# Fitting a minibinder to ACP synthase

The surface covered by this binder is a stretch of β-strands on ACP synthase from Cyanobacteriota, where isoleucine, leucine and tryptophan side chains lie among polar and charged neighbors. The binder is a three-helix protein of 70 residues.

Target sequence: MRAPVWHKLSGANQQSNRQDGSIAAIGIDLVEISRVENFLRRYDRDTLTLIFASKELDASQLDPTPAKYLALCFASKEALGKALGTGLAEIHWFEISSRLNSLGRLSANLSGSARQKADELGWQHWEMSWLSWQNHLLVCAIAYQSTTSNDS

Starting binder: NKKPKKLKKILDKIHKKFNKKKKEKKIDNPEDPMKLLIKIIKEEIEKVDDPEIKAFLKAFIGELKELLNR

Every structure and outcome here is predicted from a modeled interface, not measured. Each mutant is made from the best binder so far, called the incumbent.

## 1. Positions 18, 33 and 63

What follows from changing phenylalanine 18 to tyrosine, proline 33 to glutamine and glutamate 63 to arginine, one in each helix?

The mutant ranks better and becomes the incumbent. Tyr18 still rests on target Ile26. Gln33 keeps proline's contact with target Ile23 and adds hydrogen bonds to its backbone and to neighboring Ser22. Arg63 lies against target Leu131, which glutamate only grazed. No single replacement can take the credit.

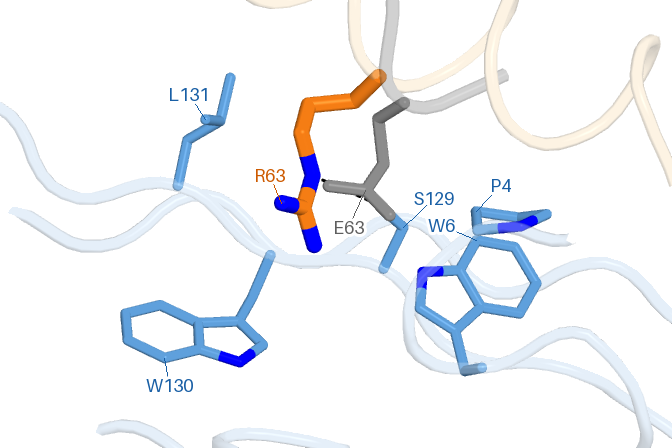
Glutamate 63 to arginine near target Ser129, Trp130 and Leu131, with the old side chain gray, the new one orange and the target blue. In every panel, a dashed line is a polar contact in that particular model; the description keeps to bonds found in a majority of the models.

## 2. Positions 37, 60 and 64

How does leucine 37 to lysine in helix 2 fare alongside phenylalanine 60 to methionine and leucine 64 to serine in helix 3?

Predicted affinity decreases sharply. In the incumbent, Phe60 sits against target Ile28, Leu138 and Cys140, while the leucines skim the target. The mutant cannot be placed reliably, so lost hydrophobic packing is only a possible cause.

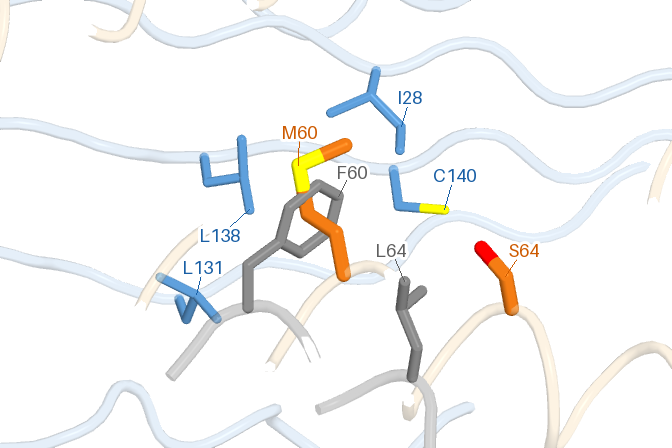
Phenylalanine 60 to methionine and leucine 64 to serine, with target Ile28, Leu138 and Cys140.

## 3. Position 52

What does glutamate 52 to lysine do in helix 3?

The calculation strongly disfavors it. Glu52 hydrogen-bonds to target Gln134, and lysine cannot serve as an acceptor there. That may contribute, but the mutant's placement is too uncertain to tell.

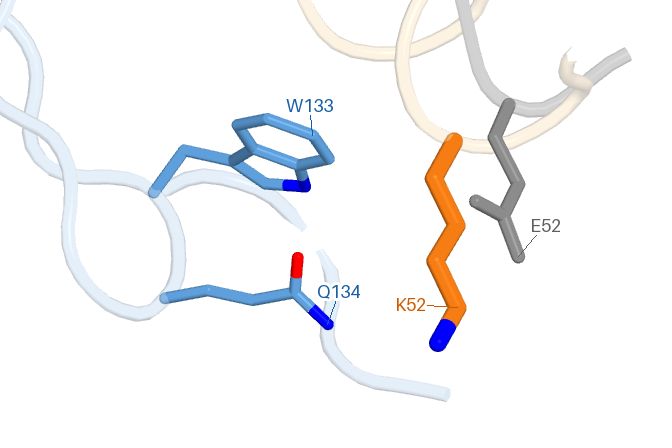
Glutamate 52 to lysine, with target Trp133 and Gln134.

## 4. Position 15

How does histidine 15 to glutamate, in helix 1, compare?

Predicted affinity increases, and the replacement is kept. His15 lay against target Ile26 and hydrogen-bonded to its backbone. Glu15 instead bonds to the backbone of target Ile28 and forms a salt bridge with target Lys82, suggesting that negative charge suits this spot.

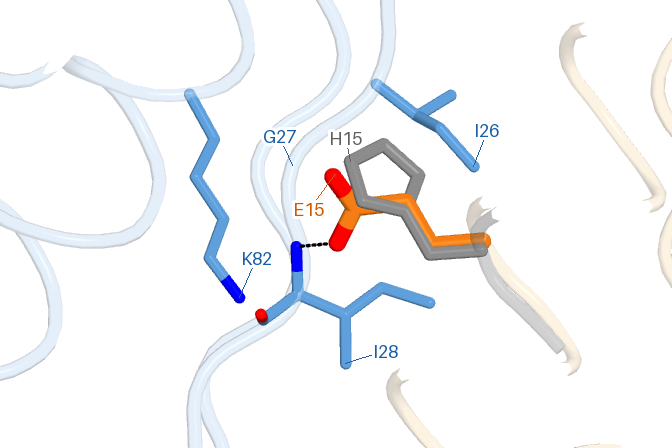
Histidine 15 to glutamate, with target Ile26, Ile28 and Lys82.

## 5. Position 30

What comes of proline 30 to alanine, at the start of helix 2?

This mutant ranks better and takes over as incumbent. Proline leaned on target Gly21, whereas Ala30 forms a backbone-to-backbone hydrogen bond with it and contacts target Ser22 and Tyr144. Alanine has the backbone NH that proline lacks, which plausibly permits the bond.

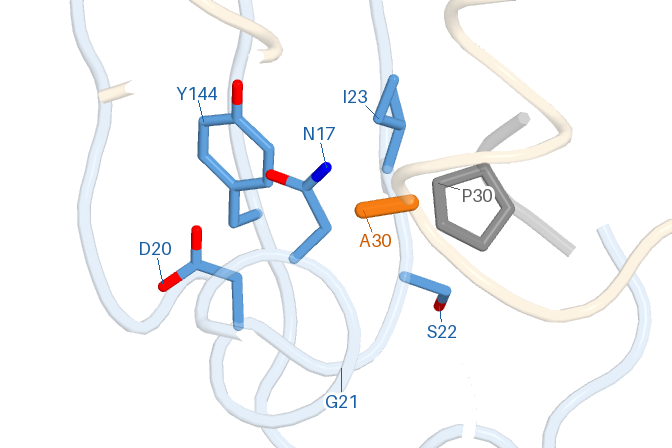
Proline 30 to alanine, with target Gly21, Ser22 and Tyr144.

## 6. Position 31

And next door, glutamate 31 to serine?

The ranking hardly moves, so Glu31 stays. Neither side chain makes a lasting contact with the target.

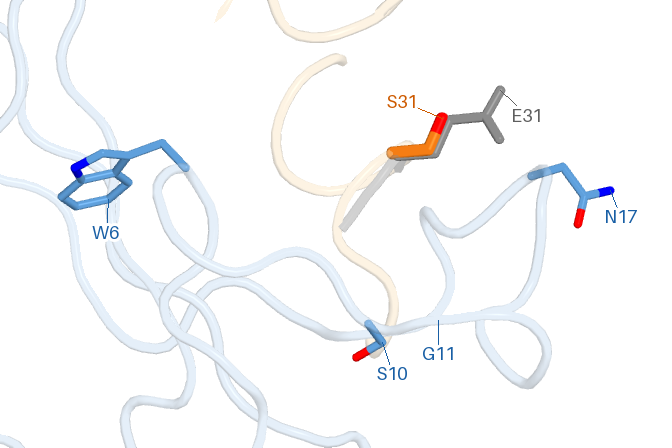
Glutamate 31 to serine, with target Trp6, Ser10 and Asn17.

## 7. Position 63

Where does arginine 63 to leucine, in helix 3, rank?

It ranks worse than the incumbent. Leucine fits against target Ser129, Trp130 and Leu131, but cannot reproduce arginine's hydrogen bond to the Trp130 backbone. Binder Glu15 also loses its backbone bond. The added packing apparently fails to compensate.

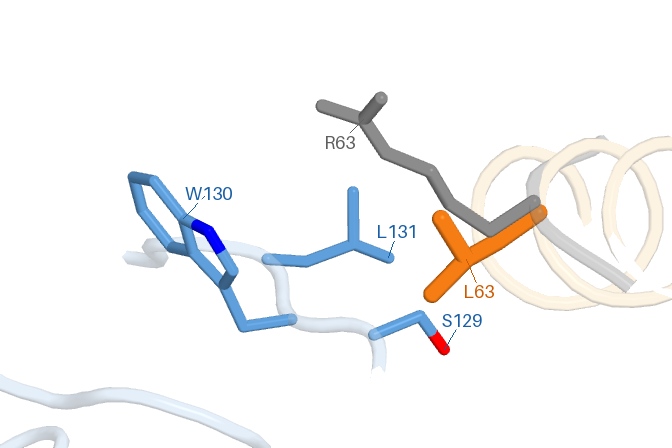
Arginine 63 to leucine, with target Ser129, Trp130 and Leu131.

## 8. Position 60

What is the effect of phenylalanine 60 to glutamine in helix 3?

Predicted affinity decreases steeply. The ring nestled against target Ile28, Leu138 and Cys140, a patch that glutamine only brushes, and binder Glu15 loses its backbone bond. A smaller, polar amide probably matches this oily surface poorly.

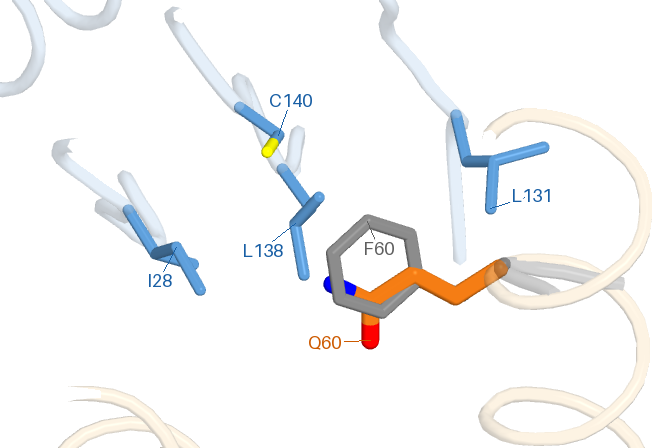
Phenylalanine 60 to glutamine, with target Ile28, Leu138 and Cys140.

## 9. Positions 33, 34 and 56

What if glutamine 33 to proline and methionine 34 to glutamate, in helix 2, accompany phenylalanine 56 to tryptophan in helix 3?

The mutant ranks far worse. Pro33 loses glutamine's hydrogen bond to the backbone of target Ile23. Glu34 bonds there instead, giving up methionine's contact with target Ile142. Trp56 keeps target Leu131 and Trp133 but loses Leu138. The binder also shifts, and its Glu15 parts from target Lys82. The blame cannot be divided among the replacements.

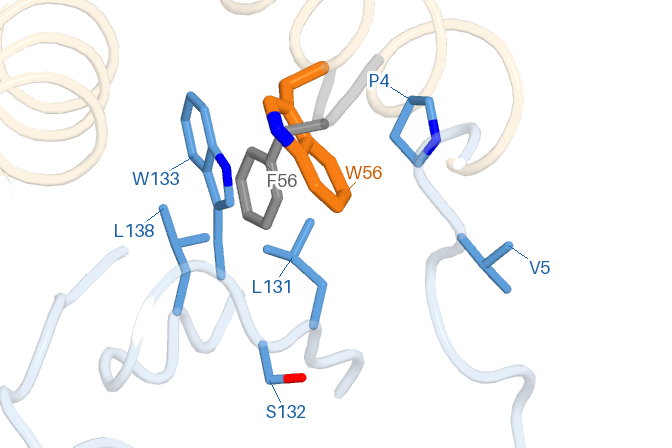
Phenylalanine 56 to tryptophan, with target Leu131, Trp133 and Leu138.

## 10. Position 56

How does phenylalanine 56 to histidine fare alone?

It is heavily disfavored by the calculation. Histidine retains target Trp133 and meets target Pro4, but gives up target Leu131 and Leu138. Binder Glu15 and Lys22 lose their bonds to the target backbone. The more polar ring seems ill suited to the leucines.

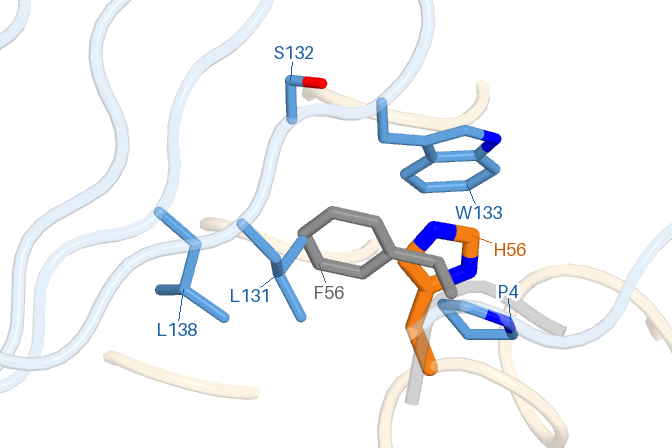
Phenylalanine 56 to histidine, with target Pro4, Leu131, Trp133 and Leu138.

## 11. Positions 4, 15 and 70

What results from proline 4 to asparagine and glutamate 15 to isoleucine in helix 1, plus arginine 70 to histidine at the C-terminus?

Predicted affinity decreases. Asn4 keeps target His136 but loses Trp133. Ile15 trades glutamate's salt bridge and hydrogen bond for packing against target Ile26 and Ile28. His70 forfeits arginine's salt bridges to target Asp20 and Glu127 and its hydrogen bond to target Tyr144. Lost polar pairing is a likely cause, though no replacement is isolated.

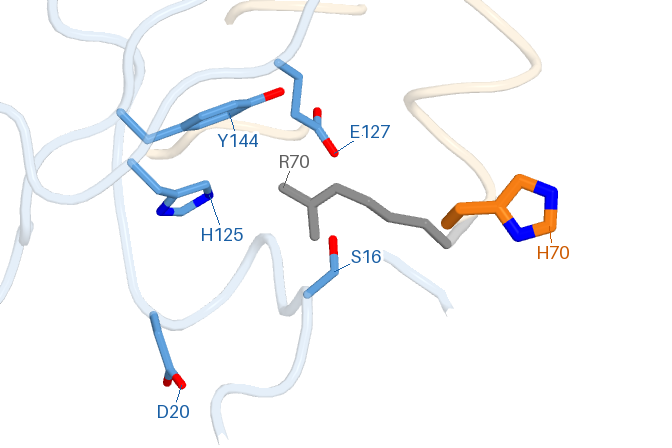
Arginine 70 to histidine, with target Asp20, Glu127 and Tyr144.

## 12. Position 52

How does the calculation treat glutamate 52 to arginine in helix 3?

It disfavors the mutant. The hydrogen bond to target Gln134 disappears, and arginine merely grazes target Trp133. Together with the lysine result, this suggests a preference for an acceptor or a negative charge here.

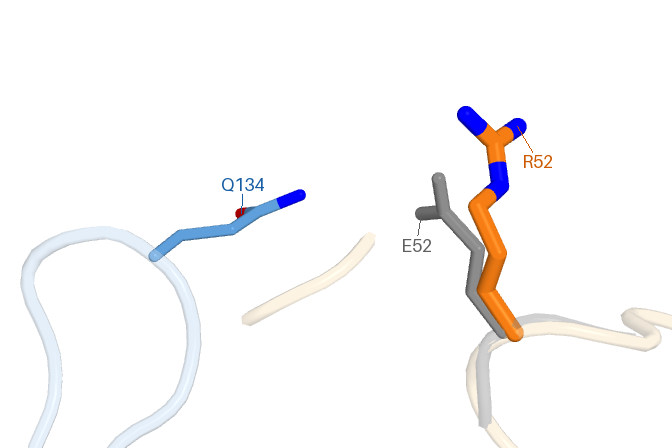
Glutamate 52 to arginine, with target Gln134.

## 13. Position 33

What happens with glutamine 33 to alanine in helix 2?

The design ranks worse. Glutamine touched target Ser22 and Ile23 and bonded to the latter's backbone, while alanine scarcely reaches target Ala24. Binder Tyr18 gains a backbone bond to that residue, but binder Lys22 and Asp12 lose polar links. Glutamine's reach and amide both seem useful.

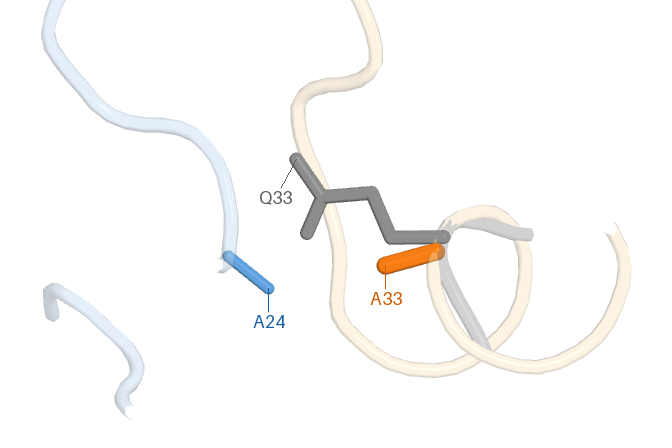
Glutamine 33 to alanine near target Ala24, with the old binder overlaid on the new pose.

## 14. Position 56

What about phenylalanine 56 to methionine in helix 3?

Predicted affinity is essentially unchanged, and Phe56 stays. Methionine covers the same target residues, Leu131, Trp133 and Leu138. Nonpolar contact across this patch, incomplete with histidine or tryptophan, appears to matter more than aromaticity.

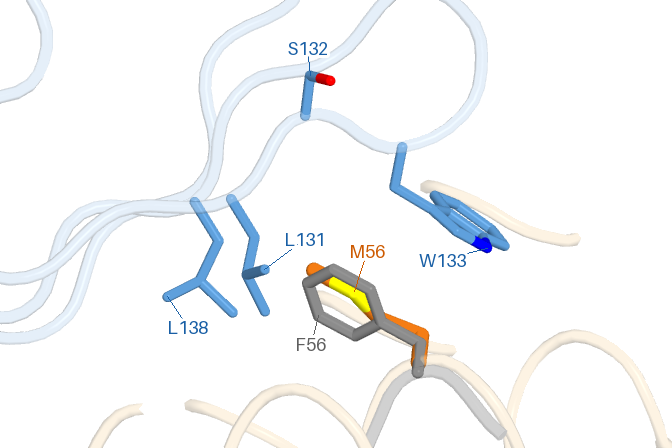
Phenylalanine 56 to methionine, with target Leu131, Trp133 and Leu138.

## 15. Position 22

How does lysine 22 to glutamate, late in helix 1, turn out?

It ranks about level with the incumbent and is not kept. Lysine's hydrogen bond to the backbone of target Ile23 goes, with no stable contact in its place, so that bond looks dispensable.

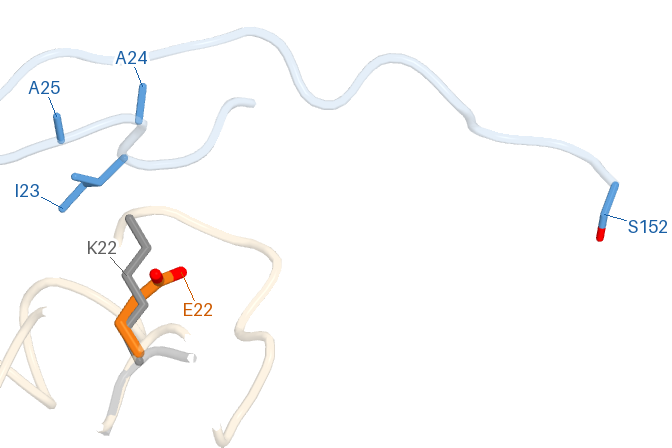
Lysine 22 to glutamate, with target Ile23, Ala24 and Ala25.

## 16. Position 15

What does glutamate 15 to arginine do in helix 1?

Predicted affinity decreases. Arginine only skims target Ile26 and Ile28, losing the backbone hydrogen bond and the salt bridge to target Lys82. Positive charge is presumably a poor partner for that lysine.

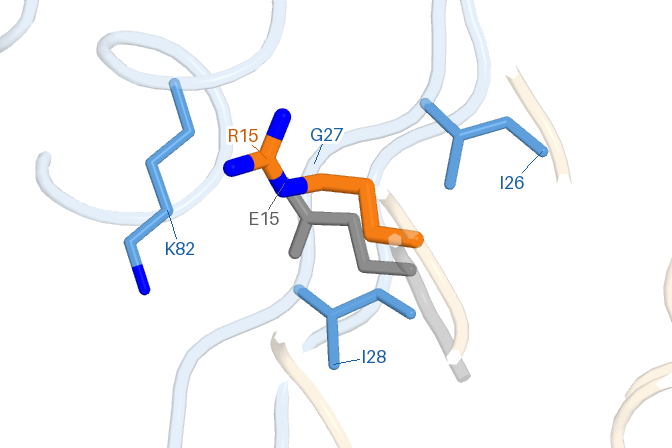
Glutamate 15 to arginine, with target Ile26, Ile28 and Lys82.

## 17. Position 27

Where does isoleucine 27 to asparagine, in the loop after helix 1, rank?

It ranks about the same, and the incumbent stands. Neither residue engages the target consistently, which may explain the tolerance.

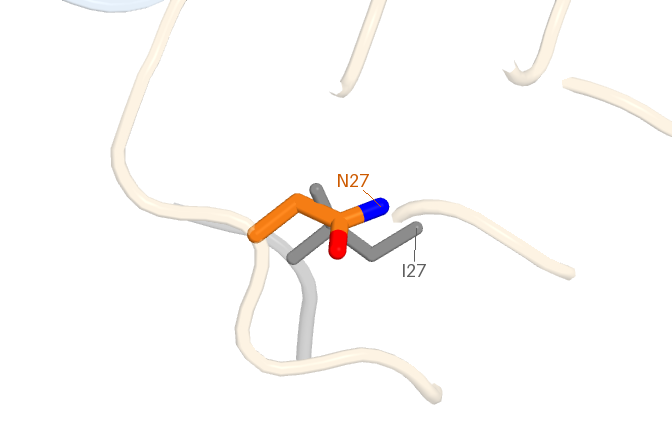
Isoleucine 27 to asparagine, with no target residue near enough to draw.

## 18. Position 29

What follows from asparagine 29 to tryptophan in the same loop?

The calculation shows no clear preference, so Asn29 stays. Asparagine brushed target Gly21 and Ser22. Tryptophan rests on target Thr147, and binder Gln33 gains a hydrogen bond to target Ser22. The contacts do not explain why these additions bring no benefit.

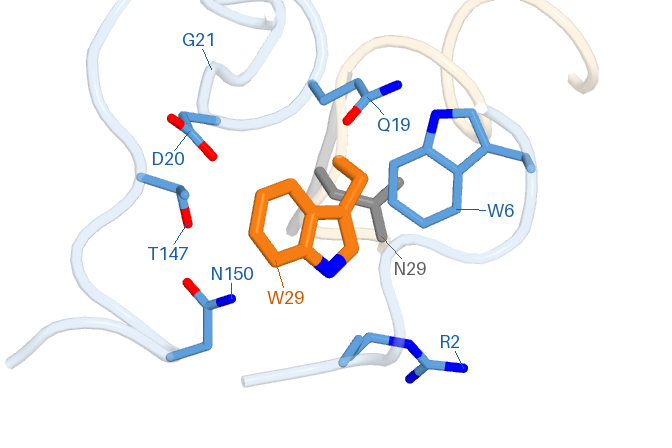
Asparagine 29 to tryptophan, with target Gly21 and Thr147.

## What this target wants

The best design is mutant 5, which ranks far better than the start. It carries histidine 15 to glutamate, phenylalanine 18 to tyrosine, proline 30 to alanine, proline 33 to glutamine and glutamate 63 to arginine, and its interface is predicted with confidence.

Final binder: NKKPKKLKKILDKIEKKYNKKKKEKKIDNAEDQMKLLIKIIKEEIEKVDDPEIKAFLKAFIGRLKELLNR

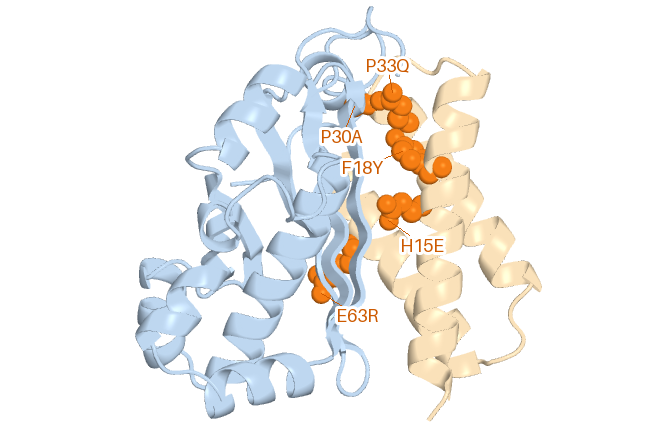
The final complex, with the target pale blue, the binder pale orange and side chains that differ from the start as orange spheres.

The predictions favor a nonpolar center, with binder Phe60 against target Ile28, Leu138 and Cys140, and phenylalanine or methionine at position 56 against target Leu131, Trp133 and Leu138. Binder Leu7 and Leu11 extend this patch in the model, though neither is varied.

Around it, they favor polar groups that reach the target's backbone: glutamate at 15, which also pairs with target Lys82, glutamine at 33, arginine at 63, and alanine rather than proline at 30. Binder Glu52 is preferred beside target Gln134. Binder Arg70 may help beside target Asp20 and Glu127, although it is changed only in combination.

The calculation disfavors polar replacements at binder positions 56 and 60, positive charge at 15 and 52, and side chains unable to hydrogen-bond at 33 and 63. The replacements tried at 22, 27, 29 and 31 leave predicted affinity about where it was.